Biochemist: What is the target, and where does the binder sit on it?

Structural biologist: It is uridine kinase from Erysipelotrichales, possibly just one domain. The modelled site combines a strand near the N-terminus, some loops, and helices bearing prolines, tyrosines and charged residues.

Biochemist: Here is the target sequence: MFISTSFYFYTCEKSNCCRRIKMTIEQLITKLQEKDRFILAIDGMCGSGKSTLALELAHIFNAHVFCMDDFFLPQELRTLERYHMPGGNVHYERFLETVLKPLSEYKTIHYQPFDCTKMKLISDIQEIPYTPYNIIEGSYALRPELVPYYTDIIVLKITQQQQIERLTNRNPEKVSTFIEQWIPLENQYFEYYNIYETYPVITL

And here is the starting design, an 80-residue minibinder: MRLRADLQYLENGDKLITIFLYDDEKGSRKLVAVIVFVDDKARVAFGEVPLSDKVREALEEFVKDILEGKFEDKSEVKEV

This is the structural model for those sequences.
């Protein structure tokens, strides 16, 4: 029994075999312009600019954007074991089944965001017809189960100083929550899967 | 250096294999490939970290052996 594959290609020169692949936004756009279809994942820690870049690229390519923030874990699954799992705060199983698998099959997406304010799925299901250009943005997007469904991957990286400044400017009342709760969980995920060492990095 | 493939089953019955490259001198590891089996079909993703030709060829052969079913129920290690 054999099953076909999809691949990411990388460049390795013998003298630079351990060098991480670095990319500019211009190089990313050039690469994507050569494709008649893509599923681009944009991962990065909170404050890294994922949403802004995703919206800019979506405008350029007339792409649909799917946000990992719409797939936060429902209350009944929030066990201590799940909370400590790298990337466990995202309902990546639901994202895989309802977004990525249908996209890989050129099918309509039955989209149902999780509303963190109400702690439940939004009752209305949005019907999103298949389009060839799709962007996934959010922390935890590179859980291993999801990775083989992406055609292109980038990771946004900022310094801790930039991150704190941006979070403070956007939500000064929530900065301590980010520092004490969300950033440590994101660090755990990024370290466990070697995200910055495994995928192309854009420093903004 | 050595490659290690770890097997787990997802809740929906899909099979996930993650492949890490261990650098015993540095005490570090890197995720270099992922395989997901769905309904007897496989999707393979390779990490985009540059690898030497020797390591890349070993990784590709390791993945080929896994896809051919040589290691179906076990975590496996391959020396490089």
């Amino acid at each position: 029994m054999f099953i076909s594959t999809s691949f990411y290609f990388y460049t390795c020169e013998k003298s630079n075999c351990c060098r991480r692949i670095k990319m500019t936004i211009e190089q990313l756009i050039t690469k994507l312009q050569e494709k008649d279809r893509f599923i681009l994942a944009i991962d990065g820690m909170c404050g890294s600019g994922k949403s802004t870049l995703a919206l800019e690229l979506a405008h350029i390519f007339n792409a649909h954007v799917f946000c990992m923030d719409d797939f936060f874990l429902p209350q009944e699954l929030r066990t201590l074991e799940r909370y400590h799992m790298p990337g466990g705060n995202v309902h990546y199983e639901r994202f895989l089944e309802t977004v990525l698998k249908p996209l890989s099959e050129y099918k309509t997406i039955h989209y149902q965001p999780f509303d963190c304010t109400k702690m439940k799925l939004i009752s209305d299901i949005q019907e999103i017809p298949y389009t060839p250009y799709n962007i996934i943005e959010g922390s935890y997007a590179l859980r291993p189960e999801l990775v083989p469904y992406y055609t292109d991957i980038i990771v946004l990286k900022i310094t801790q100083q930039q991150q704190i400044e941006r979070l403070t400017n956007r939500n000064p009342e929530k900065v301590s929550t980010f520092i004490e709760q969300w950033i440590p969980l994101e660090n755990q995920y990024f370290e466990y899967y070697n995200i910055y060492e495994t995928y192309p990095v854009i420093t903004l | 250096m050595r490659l290690r493939a770890d097997l787990q089953y997802l809740e929906n019955g899909d099979k996930l294999i993650t492949i890490f490259l261990y650098d015993d001198e540095k005490g570090s590891r890197k995720l270099v490939a992922v395989i997901v089996f769905v309904d007897d079909k496989a999707r393979v993703a390779f990490g985009e970290v540059p690898l030497s030709d020797k390591v890349r060829e070993a990784l590709e052969e390791f993945v080929k052996d896994i896809l051919e079913g040589k290691f179906e129920d076990k975590s496996e290690v391959k020396e490089v």

How are its variants judged?

Structural biologist: The structures are computer models, and every effect on binding is predicted from them rather than measured. Each variant is compared with the working design, the best one so far.

Biochemist: Is Ala42→Pro, in the binder's fourth strand, a gain, a loss or no change?

Structural biologist: A large predicted gain, so it enters the working design. Alanine grazes target Ile3, Ser4 and Thr5, and proline only brushes the first two, which explains little. Elsewhere, the backbone of binder Leu31 gains hydrogen bonds to target Asn194 and Thr198, while binder Ala45 leaves target Tyr8. The benefit may therefore be indirect.

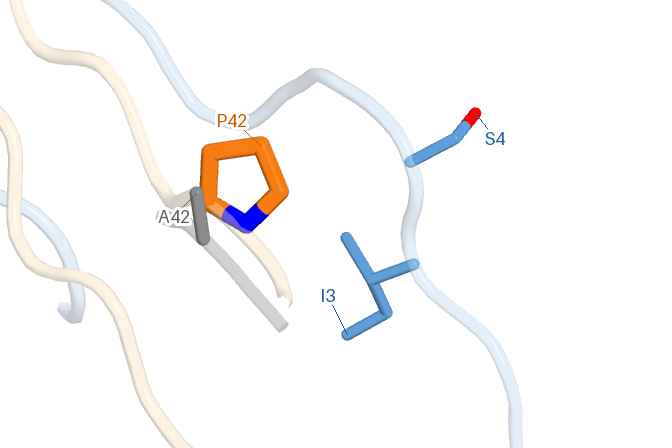
Ala42→Pro beside target Ile3 and Ser4, with the old side chain gray, the new one orange and target residues blue. Here and below, any dashes link polar atoms that lie close in one sampled model; the text goes by what most predictions agree on, which may be fewer bonds.

Biochemist: Does Gly47→Tyr, in a binder loop, damage binding?

Structural biologist: It does; predicted binding suffers badly. Glycine just skims target Thr198, and with tyrosine the binder cannot be placed reliably. Perhaps the ring has no room, or the loop needs glycine's backbone freedom.

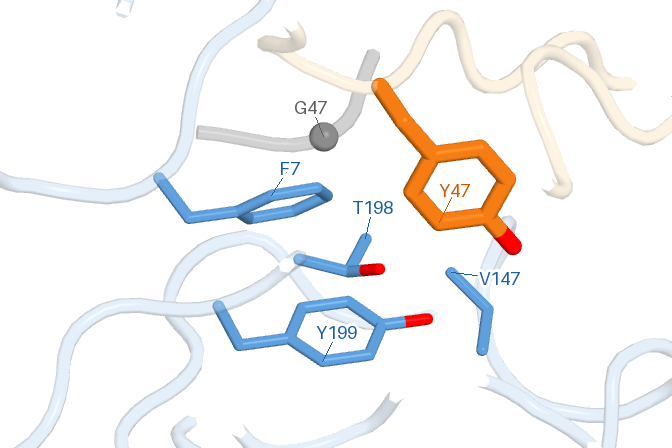
Gly47→Tyr with target Phe7, Val147, Thr198 and Tyr199.

Biochemist: If the binder carried Phe20→Ser in its second strand, would binding get stronger?

Structural biologist: No, it is expected to weaken sharply. Phenylalanine makes only glancing contact with target Tyr192 and Asn194, yet the serine variant has no dependable binding mode. Such light contact hardly explains that; the ring may support the binder's own fold.

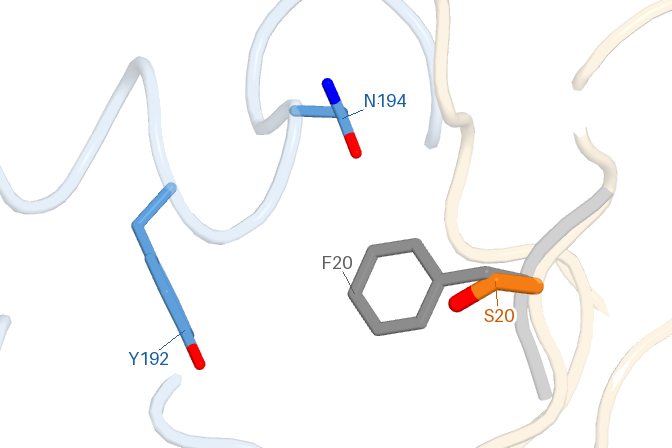
Phe20→Ser laid onto the working design's pose, near target Tyr192 and Asn194.

Biochemist: Does Leu16→Tyr, on the same strand, favour binding or disfavour it?

Structural biologist: It strongly disfavours it in the prediction. Leucine rests against target Pro144 and Glu145, whereas tyrosine leaves the pose uncertain. An aliphatic side chain suits proline's nonpolar ring, and a longer, rigid aromatic probably fits poorly.

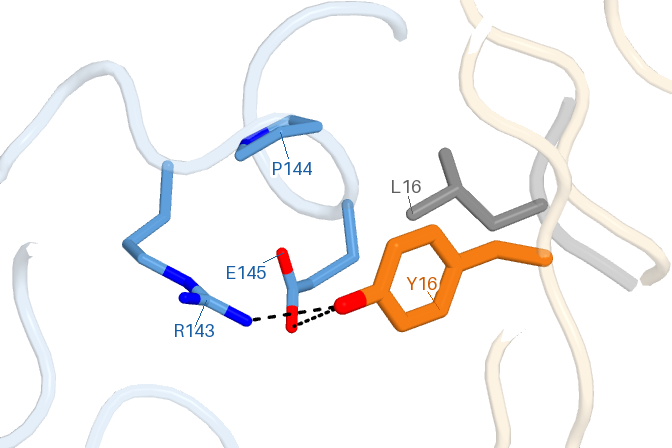
Leu16→Tyr with target Arg143, Pro144 and Glu145.

Biochemist: Gain, loss or no change from Leu10→Arg, in the first strand?

Structural biologist: A large computed loss. Both side chains lie against target Glu145, but arginine forms no salt bridge with it. Binder Asn12 loses its hydrogen bond to target Glu97, and binder Asp14 its salt bridge to target Lys101, although binder Val38 now meets that lysine. The long, charged side chain seems to unsettle neighbouring polar contacts.

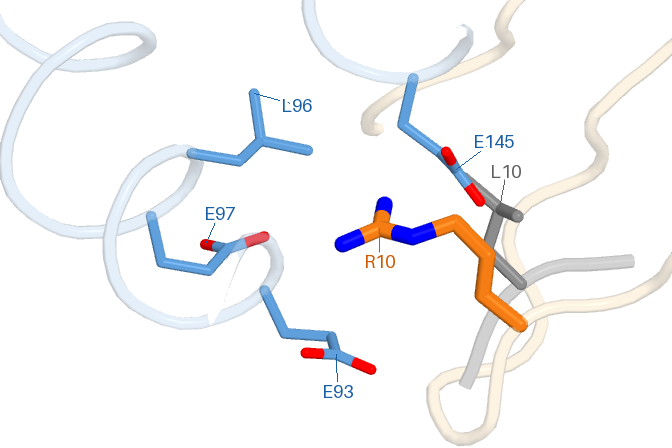
Leu10→Arg among target Glu93, Leu96, Glu97 and Glu145.

Biochemist: Is Val38→Arg, in the third strand, harmful?

Structural biologist: Yes, modelled binding suffers greatly. Valine scarcely reaches target Tyr149, and with arginine no convincing complex emerges. Its bulk, or its positive charge near target Lys101, could be responsible.

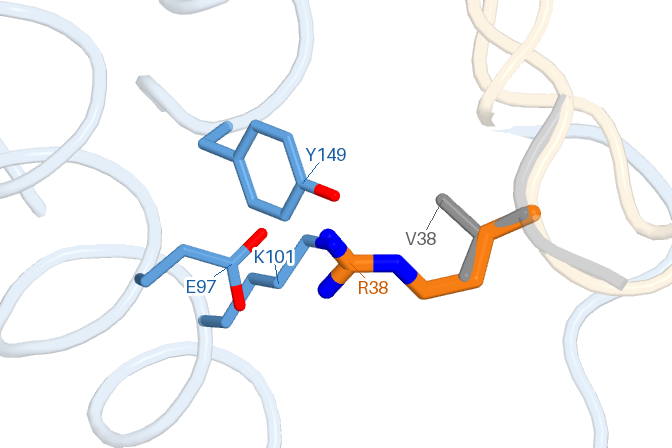
Val38→Arg laid onto the working design's pose, with target Glu97, Lys101 and Tyr149.

Biochemist: Would Gly47→Leu strengthen binding?

Structural biologist: No, it is predicted to be far weaker. Leucine does pack against target Thr198 and Tyr199, where glycine made little contact, but the binder shifts. The backbone of binder Leu31 loses its hydrogen bonds to target Asn194 and Thr198, and binder Glu48 loses its backbone pairing with that threonine. Taken with tyrosine, this suggests that bulk here prevents the backbones from approaching closely.

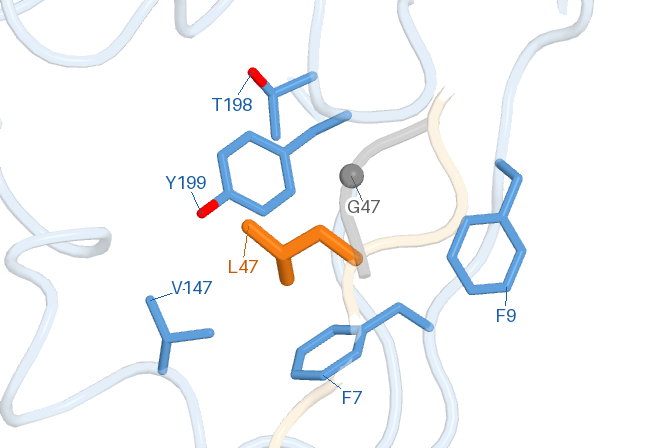
Gly47→Leu with target Phe7, Phe9, Val147, Thr198 and Tyr199.

Biochemist: Is Arg29→Lys, in the third strand, favourable or unfavourable?

Structural biologist: Unfavourable, by the prediction. Arginine's side chain hydrogen-bonds to the backbone of target Tyr192, while its own backbone bonds to target Asn194. Lysine keeps only the latter, and binder Leu31 loses its backbone bonds too. Positive charge alone apparently cannot replace the reach and shape of the guanidinium group.

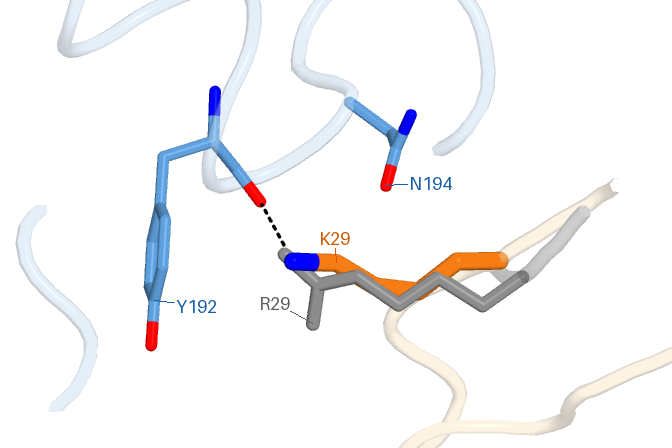
Arg29→Lys beside target Tyr192 and Asn194.

Biochemist: And Arg29→Met: gain, loss or neither?

Structural biologist: A heavy predicted loss, with no trustworthy pose. Methionine is long but uncharged, and its side chain cannot donate arginine's hydrogen bond to target Tyr192, which may be why.

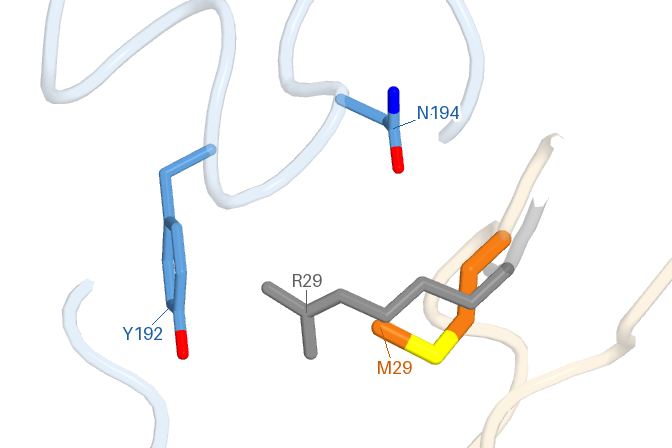
Arg29→Met beside target Tyr192 and Asn194.

Biochemist: Does Val38→Ser damage binding?

Structural biologist: It doesn't; predicted binding improves, and Ser38 joins Pro42 in the working design. Valine's faint touch on target Tyr149 gives way to a hydrogen bond with target Lys101, and the binder repositions. A small hydroxyl can accept a bond from lysine, which plausibly suits this spot better than valine or arginine does.

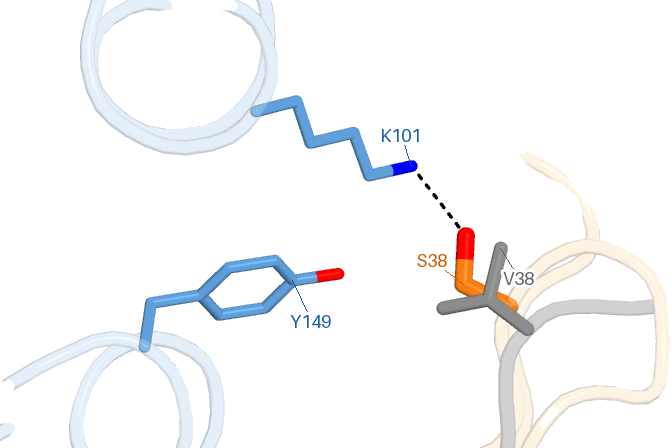
Val38→Ser with target Lys101 and Tyr149.

Biochemist: With Phe20→Ile, would the binder hold more tightly?

Structural biologist: No, its modelled hold is much weaker. The light contact with target Tyr192 and Asn194 fades, the pose moves, and binder Leu31 loses its backbone bond to that asparagine. Since both serine and isoleucine fare badly, I infer that the ring's shape matters beyond being hydrophobic.

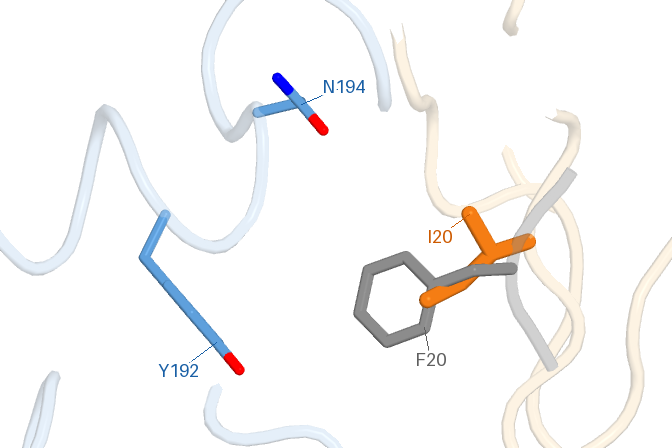
Phe20→Ile near target Tyr192 and Asn194.

Biochemist: Does Val34→Tyr, in the third strand, help or hinder?

Structural biologist: It hinders predicted binding severely. Valine nestles against target Pro144 and Pro148; the tyrosine variant finds no reliable placement. Those prolines offer a nonpolar surface that probably leaves room only for a compact side chain.

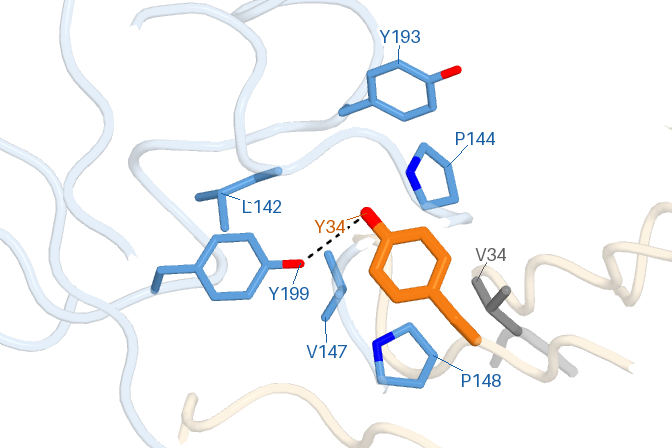
Val34→Tyr with target Leu142, Pro144, Val147, Pro148, Tyr193 and Tyr199.

Biochemist: Does Arg29→Leu bring a gain, a loss or no change?

Structural biologist: A large loss is predicted. In the current working design, arginine both lies against target Tyr192 and bonds to its backbone, alongside the link to target Asn194. With leucine the pose is unresolved. As with methionine, a nonpolar side chain seems no substitute.

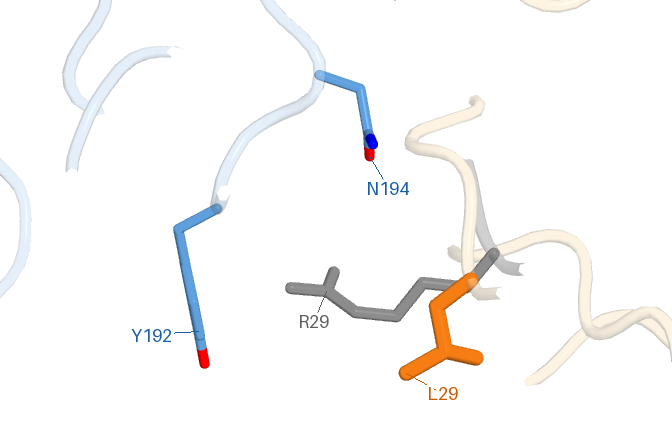
Arg29→Leu laid onto the working design's pose, beside target Tyr192 and Asn194.

Biochemist: Does Pro42→Ala + Glu48→Ala, in the fourth strand and the following loop, hurt binding?

Structural biologist: It doesn't; computed binding improves, and both mutations are kept. Proline by now only brushes target Met1. In a shifted pose, the restored Ala42 makes backbone hydrogen bonds with target Phe2 and Ser4, and binder Val44 gains one with target Ser6. Alanine has the backbone NH that proline lacks, which may permit this strand pairing.

Binder Ala48 gives up glutamate's bond to the backbone of target Phe7 and its packing against target Phe7 and Ile21. It keeps the backbone bond with target Thr198 and contact with target Pro200. Neither mutation can take the credit alone, especially as proline is favoured in the starting background.

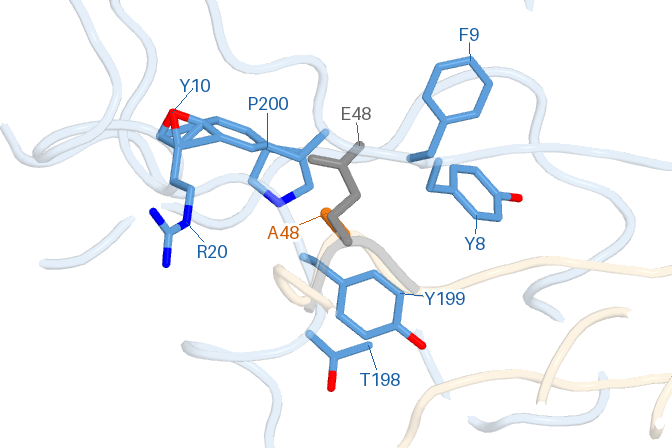
Glu48→Ala with target Tyr8, Phe9, Tyr10, Arg20, Thr198, Tyr199 and Pro200.

Biochemist: Does Asn12→Gly, in the loop after the first strand, favour binding or disfavour it?

Structural biologist: Neither, it seems: predicted binding is about the same, and the working design keeps asparagine. Its hydrogen bond to target Glu97 disappears, and glycine makes no lasting contact. That bond may add little over what water offers both partners.

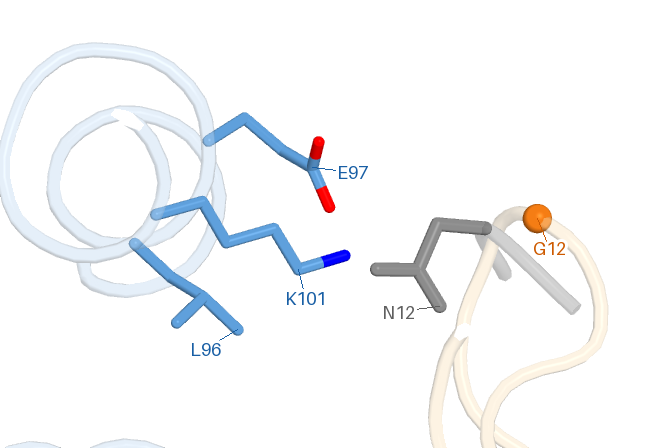
Asn12→Gly with target Leu96, Glu97 and Lys101.

Biochemist: Which design comes out best overall?

Structural biologist: The one differing from the start by Val38→Ser + Glu48→Ala. It is predicted to bind far better than the starting design, and its interface is modelled with confidence. Its sequence is: MRLRADLQYLENGDKLITIFLYDDEKGSRKLVAVIVFSDDKARVAFGAVPLSDKVREALEEFVKDILEGKFEDKSEVKEV

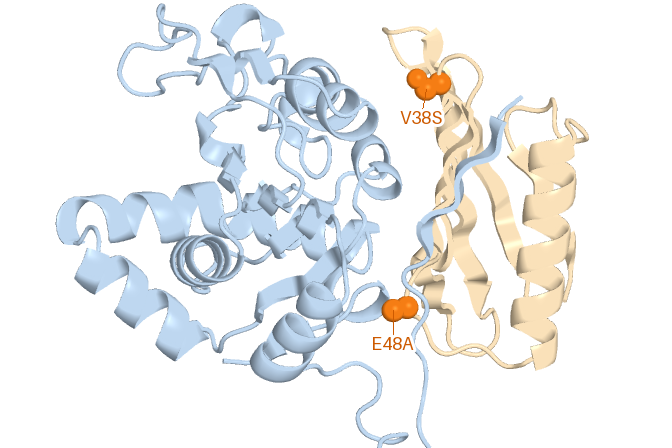
The whole final complex, with the target pale blue, the binder pale orange and the side chains that differ from the start as orange spheres.

Biochemist: So what does this target want from a binder?

Structural biologist: The predictions favour backbone pairing around a compact, largely nonpolar patch. Binder Asp40, Ala42 and Val44 pair with the target strand at Phe2, Ser4 and Ser6, while the backbones of binder Arg29, Leu31 and Ala48 hold the region of target Asn194 and Thr198. Modest side chains, binder Leu10, Leu16, Thr18, Val34 and Val36, cover target Pro144, Glu145 and Pro148, with binder Arg43 reaching target Tyr149.

They also favour binder Arg29 for the backbone of target Tyr192, and small, polar Ser38 with acidic Asp14 for target Lys101. Binder Phe20 and Gly47 are worth keeping despite their sparse contacts. Binder position 12 tolerates glycine, the preference at 42 may depend on context, and Ala48 is supported only together with Ala42.

On the binder, the predictions argue against tyrosine at 16 or 34, bulk at 47, arginine at 10 or 38, and replacing Arg29, even with lysine.